The target was a CdiI immunity protein domain-containing protein from Paracoccaceae.

Target sequence: MNRAEYEKQMISAAILVFMGYLSHESRLCPALLEDHVDAETGEVFPHGWMARVTDAFCAGRLNQTERDTLLHEAEKHLKPEDDSLSNLIAVSFVENLPPPQEQGYKLIAGYPALLRQYAIVFGTR

Starting nanobody (both chains numbered sequentially): QVQLVESGGGLVQAGGSLRLSCAASGRTKSIYDIGWFRQAPGKEREIVGAIRWAAGRTYYADSVRGRVTISRDYAQNTVYLQMNSLKPEDTAVYYCAAKGYQPNGYRLSLKPYDYWGQGTQVTVSS

This is the structural model for those sequences.
């Protein structure tokens, strides 16, 4: 593996802390994290994990506490910079929300950073 | 990093139905979406539809809307294309293709597909 390939596959500490907090500390869908860590190699698949958590959120399978925790943590860590944690939230959470035709913006009402990203993703201009 | 194998193609009468399968292997947890494409003789390859791999949301081309359904079995790493009311003009080689997540990328729905299967022939006779 050359240096460029190695750097592309590294998982940032911020992503690992975010995943650990949601899955272990907040107990949000902990089985989903187990499904996204390779038991043999330890490799972690954050985008797949986030997309499955998003599916549960959109399907109404999260209770109110879980929904609030997910939204607060995603809002808090979504920044204008294109860092890896912001990218995870932008691509695997926001981009996987229902489109405007299905009123997906209602699921993130009250969260201005998430709403700004939603507008960017779905091109509402 | 991702390998895709289509199956289920063959000869079918007009008005019939056929289900194609796309088995994915390798780094499947890194897949953003899987699309079905087709290429008829002398024509450009065209999208049939796609499914967001983990989220399950589907998208269909207008030319096939109402006649096809894409589904997936996330646990078995398989995507299906169910085609109904087949017409001779549906004759083509059908491909599944996948694109993965990438660092610092936005609007992955616009990203080209990176991994392609070998294709499976579908022939619809009149």
């Amino acid at each position: 593996m050359n240096r460029a390939e190695y750097e592309k596959q590294m998982i940032s500490a911020a992503i690992l802390v975010f995943m650990g907090y949601l899955s272990h500390e907040s107990r949000l869908c902990p089985a989903l994290l187990e499904d996204h860590v390779d038991a043999e190699t330890g490799e972690v698949f954050p985008h797949g994990w986030m997309a499955r958590v998003t599916d549960a959120f959109c399907a109404g399978r999260l209770n109110q506490t879980e929904r609030d925790t997910l939204l607060h943590e995603a809002e808090k860590h979504l920044k204008p910079e294109d860092d890896s944690l912001s990218n995870l939230i932008a691509v695997s959470f926001v981009e996987n929300l229902p489109p405007p035709q299905e009123q997906g913006y209602k699921l993130i009402a009250g969260y201005p950073a998430l709403l700004r990203q939603y507008a960017i993703v779905f091109g509402t201009r | 990093q991702v390998q895709l194998v289509e199956s289920g193609g063959g000869l079918v009468q007009a008005g019939g139905s056929l289900r194609l399968s796309c088995a994915a292997s390798g780094r499947t947890k890194s897949i953003y979406d899987i699309g079905w494409f087709r290429q008829a003789p002398g024509k450009e390859r065209e999208i049939v539809g796609a499914i967001r791999w983990a989220a399950g949301r589907t998208y269909y081309a207008d030319s096939v809307r109402g006649r096809v359904t894409i589904s997936r079995d996330y646990a078995q790493n398989t995507v299906y294309l169910q085609m109904n009311s087949l017409k001779p003009e549906d004759t083509a080689v059908y491909y599944c293709a996948a694109k993965g997540y990438q660092p610092n990328g936005y609007r992955l729905s616009l990203k080209p597909y990176d991994y392609w299967g070998q294709g499976t022939q579908v022939t619809v006779s009149s």

All structures and binding outcomes here were predicted by computer, not measured.

The first mutant, p.Lys29Arg, came out stronger than the starting nanobody in predicted binding. In CDR1, Lys29 had hydrogen-bonded to the backbone of target Asp35 and rested against target Phe45. Arginine kept both contacts and added a salt bridge to Asp35 and packing against target His36. Its broad, charged tip probably suited this acidic and aromatic patch, although binder Ser109 lost a backbone hydrogen bond to target Glu95. The mutation was carried forward.

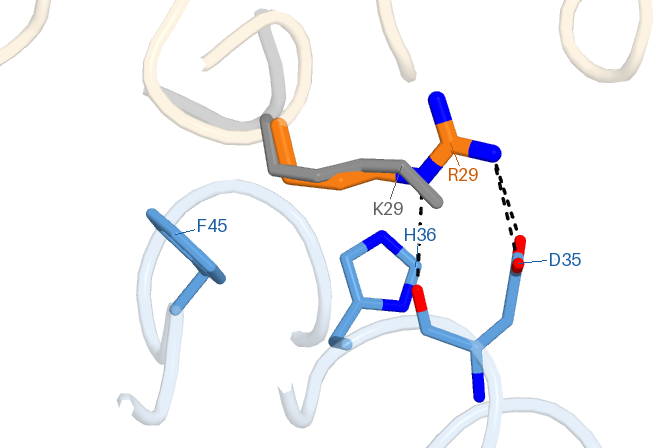
The p.Lys29Arg site, with the old side chain in gray, the new one in orange, and target Asp35, His36 and Phe45 in blue. Dashes in these pictures mark polar contacts in a single prediction; some don't hold up in repeat predictions, and the text doesn't count them.

Per the model, p.Arg52Tyr with p.Tyr106Lys probably impaired recognition of the target. In CDR2, binder Arg52 had hydrogen-bonded to target Asn96 and the Glu95 backbone, whereas tyrosine only grazed them. In CDR3, Lys106 traded tyrosine's hydrogen bond to target Asp82 for bonds involving target Lys79, Glu81 and Gln117. Binder Arg29 also lost its hold on target Asp35. Either mutation could have been responsible, and neither was kept.

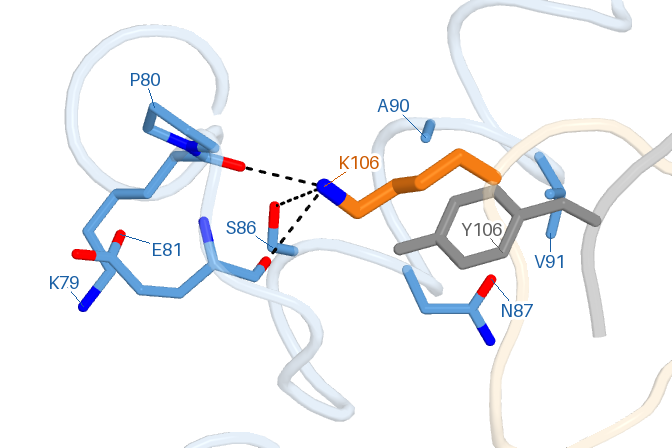
The p.Tyr106Lys site with target residues including Lys79, Glu81, Asn87 and Ala90.

What p.Arg57Val did to this binder was lower its predicted affinity sharply. Arg57 in CDR2 had lain against target Pro98 and formed a salt bridge with target Glu102. A short, uncharged valine presumably could not replace it, but the mutant could not be placed reliably on the target, so its contacts were unknown. Arginine stayed.

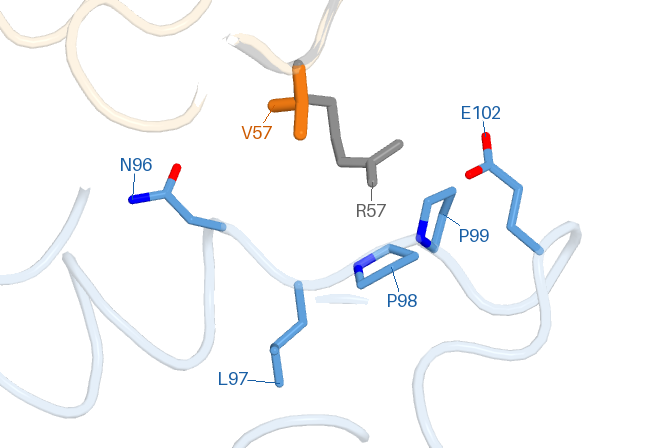
The p.Arg57Val mutant overlaid on the earlier design's pose, near target Asn96, Pro98 and Glu102.

Mutant p.Lys111Val behaved in the model as a severely compromised binder and was dropped. Neither side chain at this CDR3 position touched the target consistently. Elsewhere, the salt bridge from binder Arg29 to target Asp35 disappeared, along with binder Tyr74's packing against target His36 and binder Tyr106's hydrogen bond to target Asp82. That suggested an indirect effect, perhaps through loop shape.

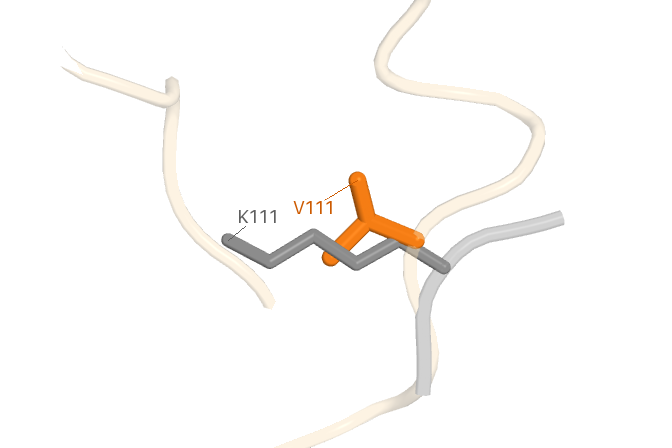
The p.Lys111Val site, with no target residue near enough to be drawn.

The predicted interaction with the target suffered with p.Tyr101Phe. This CDR3 ring packed against target His47 and Val91 with or without its hydroxyl, and binder Ser109 even regained its bond to target Glu95. The contacts did not explain the decline, and tyrosine was retained.

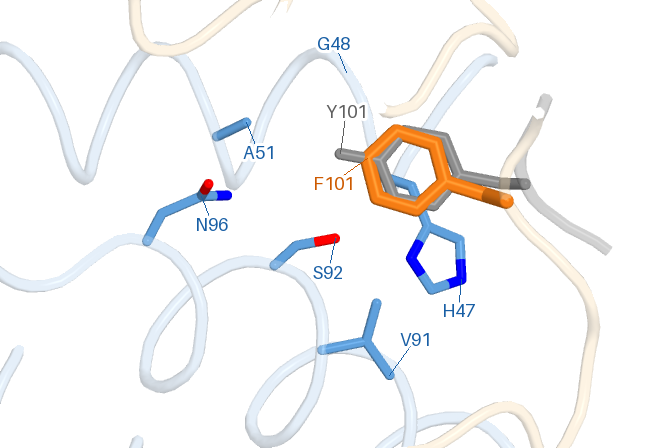
The p.Tyr101Phe site among target His47, Val91, Ser92 and Asn96.

After p.Arg29Lys plus p.Gly100Val, the modelled interface was plausibly more stable, and this became the best design so far. Restoring Lys29 gave up the salt bridge to target Asp35 and left Val100 as the only difference from the start, so the gain pointed to valine. It made no lasting target contact, but may have stiffened CDR3 by replacing a flexible glycine. Its neighbour Tyr101 gained a hydrogen bond to target Asn96, while binder Ala55 and Tyr74 lost contacts with target Asn96 and His36, respectively.

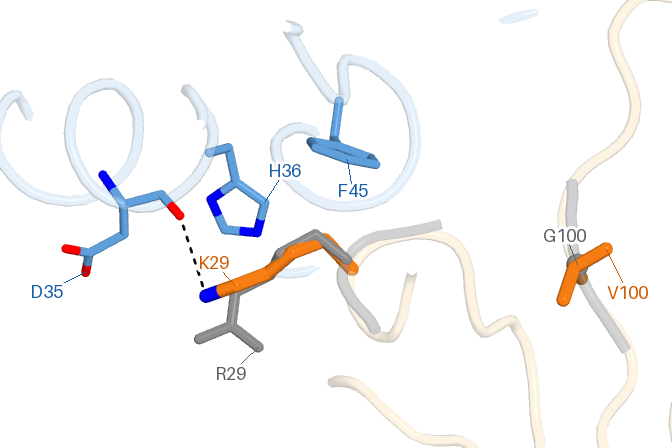
Mutations p.Arg29Lys and p.Gly100Val, shown with target Asp35, His36 and Phe45.

Against the best design so far, p.Tyr32Ile was predicted to be much weaker. Tyr32 in CDR1 only brushed target Glu95 and Asn96 in this comparison, and isoleucine made no consistent contact. Binder Arg52 lost its hydrogen bond to target Glu95, and binder Ala54 lost one to the target's own Arg52, although framework Tyr74 gained one there. The ring may have helped position CDR2, and it stayed.

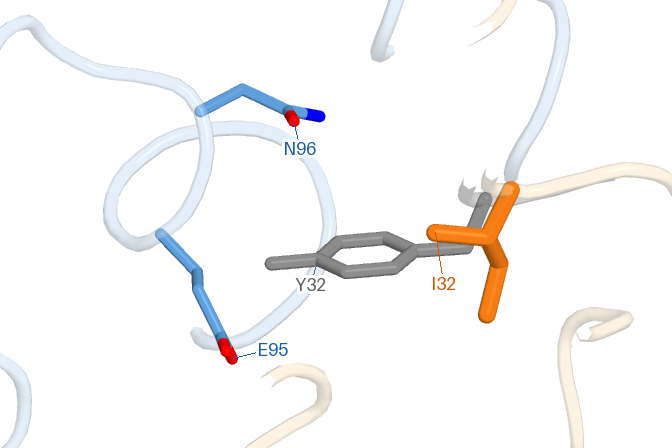
The p.Tyr32Ile site beside target Glu95 and Asn96.

According to the model, p.Ala55Val probably enhanced recognition of the target. Both residues at this CDR2 position sat against target Asp55, but with valine, nearby binder Arg57 gained hydrogen bonds to the backbones of target Asn96 and Leu97. The bulkier, branched side chain may have settled the loop into a better position. This mutant became the best design so far.

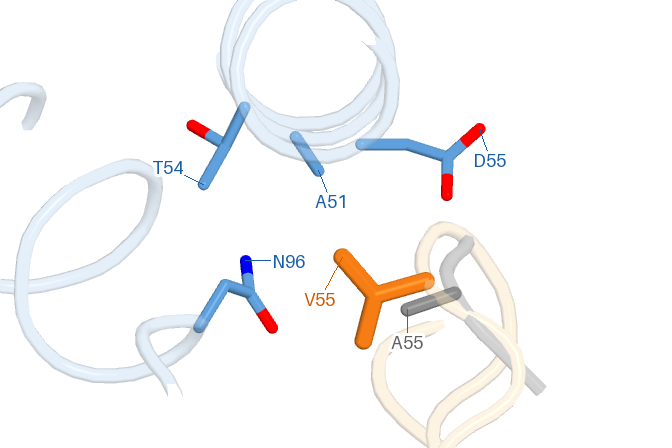
The p.Ala55Val site with target Ala51, Thr54, Asp55 and Asn96.

On its own, p.Arg52Tyr left predicted affinity about unchanged and was not adopted. Tyrosine again swapped hydrogen bonds to target Glu95 and Asn96 for a glancing touch, so those bonds seemed dispensable here. That cast suspicion on p.Tyr106Lys in the earlier pair, though the surrounding design had since changed.

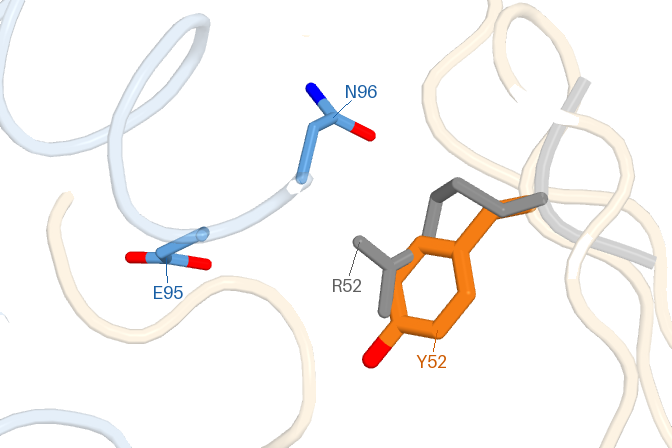
The binder's p.Arg52Tyr site facing target Glu95 and Asn96.

Mutant p.Arg57Lys was modelled as a compromised binder and was set aside. Lysine formed a salt bridge with target Glu102, but lost arginine's hydrogen bonds to the target backbone at Asn96 and Leu97 and its packing against Pro98 and Pro99. Positive charge alone appeared insufficient, probably because arginine's flat guanidinium group can donate hydrogen bonds while lying against a surface.

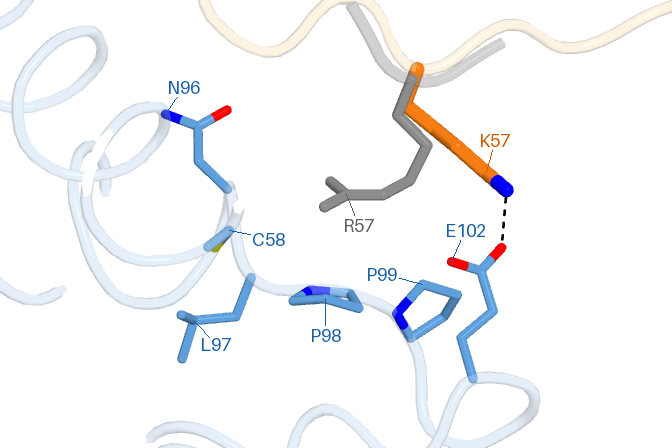
The p.Arg57Lys site with target Asn96, Leu97, Pro98, Pro99 and Glu102.

The computed interaction with the target was essentially unaffected by p.Gly105Glu. This CDR3 position hydrogen-bonded to target Asn87 through its backbone, which glutamate did as well. The added side chain apparently contributed little, and glycine remained.

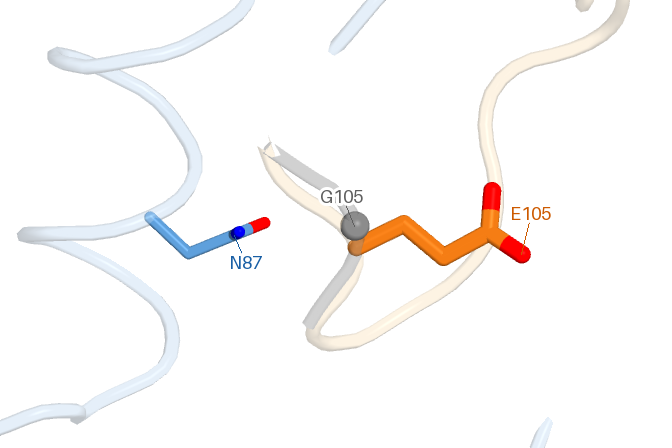
The p.Gly105Glu site next to target Asn87.

With p.Gln102Trp and p.Leu108Phe together, the predicted interface was plausibly less stable. In CDR3, Gln102 had hardly reached target Asn87, whereas tryptophan leaned on target Arg3. Phe108 preserved leucine's packing against target Val91 and its backbone bond to target Glu95. The extra bulk may have fitted poorly, but the contacts gave no clear cause, and both mutations were dropped.

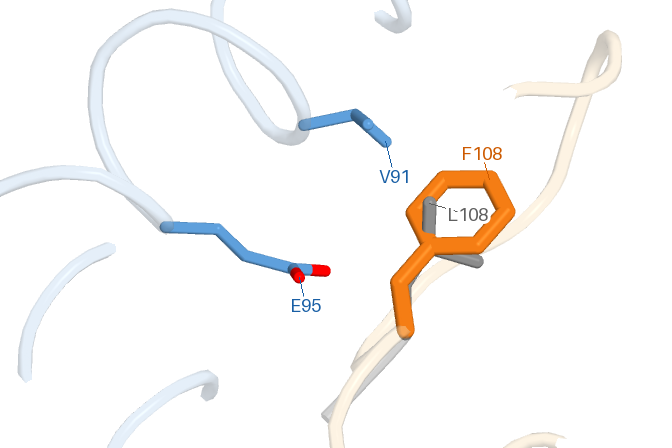
The p.Leu108Phe site with target Val91 and Glu95.

Compared with the best design so far, p.Arg107His was roughly equivalent in predicted binding. Histidine kept this CDR3 position's backbone bond to target Glu95. It lost arginine's hydrogen bonds to the target backbone at Ile120 and Val121, but packed against Ile120, which perhaps compensated. It was not carried forward.

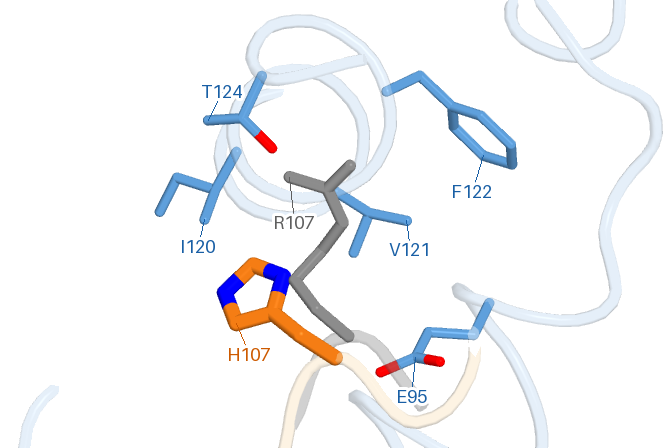
The p.Arg107His site near target Glu95, Ile120 and Val121.

Per the model, p.Lys29Asp with p.Pro103Asp probably impaired recognition severely. Binder Asp29 still touched target His36 and Phe45 but lost the hydrogen bond to target Asp35, whose negative charge may have repelled it. In CDR3, Pro103 had skimmed target Glu7, and aspartate only skimmed target His47 and Asn87, though removing proline could have loosened the loop. The two effects could not be separated, and neither mutation was kept.

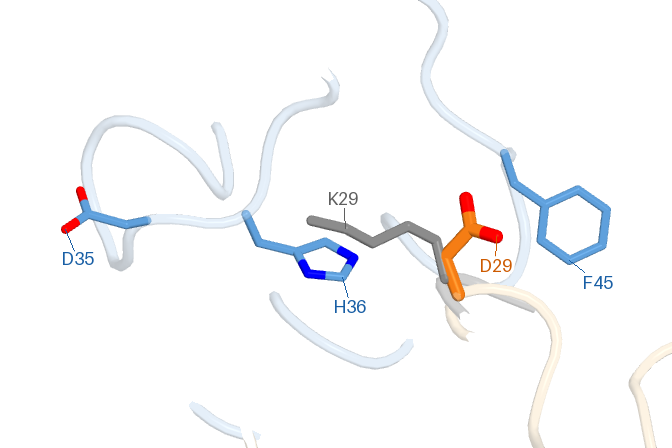
The p.Lys29Asp site with target Asp35, His36 and Phe45.

Combining p.Lys29Leu with p.Val55Ala lowered expected affinity greatly. No dependable binding pose emerged, so new contacts could not be read. Leucine lacked the amine with which binder Lys29 could bond to target Asp35, while alanine undid the earlier gain beside target Asp55. Both plausibly contributed, and the pair was discarded.

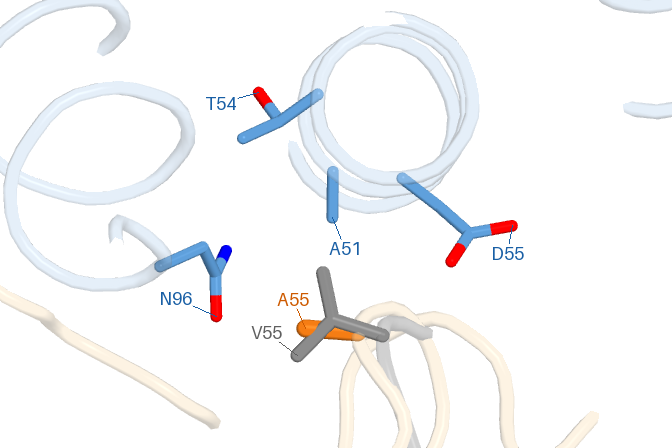
The p.Val55Ala site, overlaid on the earlier design's pose, with target Ala51, Thr54, Asp55 and Asn96.

The best design overall was the starting nanobody with p.Ala55Val and p.Gly100Val. It was predicted to bind far better than the start, with a confidently modelled interface.

Final sequence: QVQLVESGGGLVQAGGSLRLSCAASGRTKSIYDIGWFRQAPGKEREIVGAIRWAVGRTYYADSVRGRVTISRDYAQNTVYLQMNSLKPEDTAVYYCAAKVYQPNGYRLSLKPYDYWGQGTQVTVSS

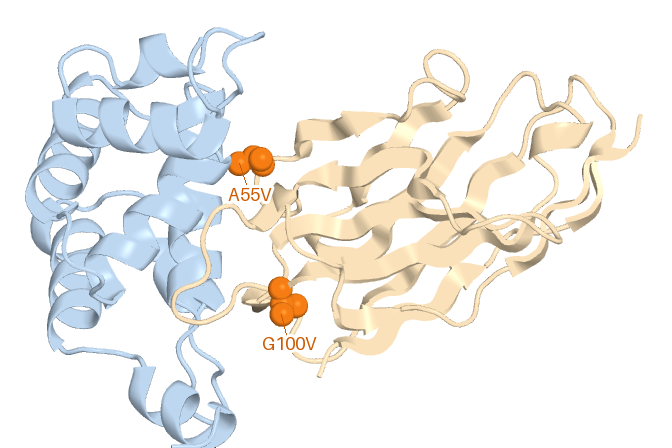
The whole final complex, with the target in pale blue, the binder in pale orange, and binder Val55 and Val100 as orange spheres.

For this target, the predictions favored a long, positive hydrogen-bond donor at binder position 29, facing target Asp35, His36 and Phe45, and arginine specifically at 57, along the target loop around Pro98. In CDR3, the best design used Tyr101, Tyr106 and Leu108 to cover target Val91, with the tyrosines also bonding to target Asn96 and Asp82. Backbone bonds from binder positions 105, 107 and 108 held target Asn87 and Glu95, and the side-chain swaps at 105 and 107 were tolerated. Valine was favored at binder positions 55 and 100, apparently for helping neighbours make hydrogen bonds.

The predictions argued against replacing binder Arg57, removing the Tyr101 hydroxyl, or treating Tyr32 and Lys111 as free positions because they made little direct contact. Less conclusively, since they came in pairs, aspartates at binder positions 29 and 103 and large aromatics at 102 and 108 were also disfavored.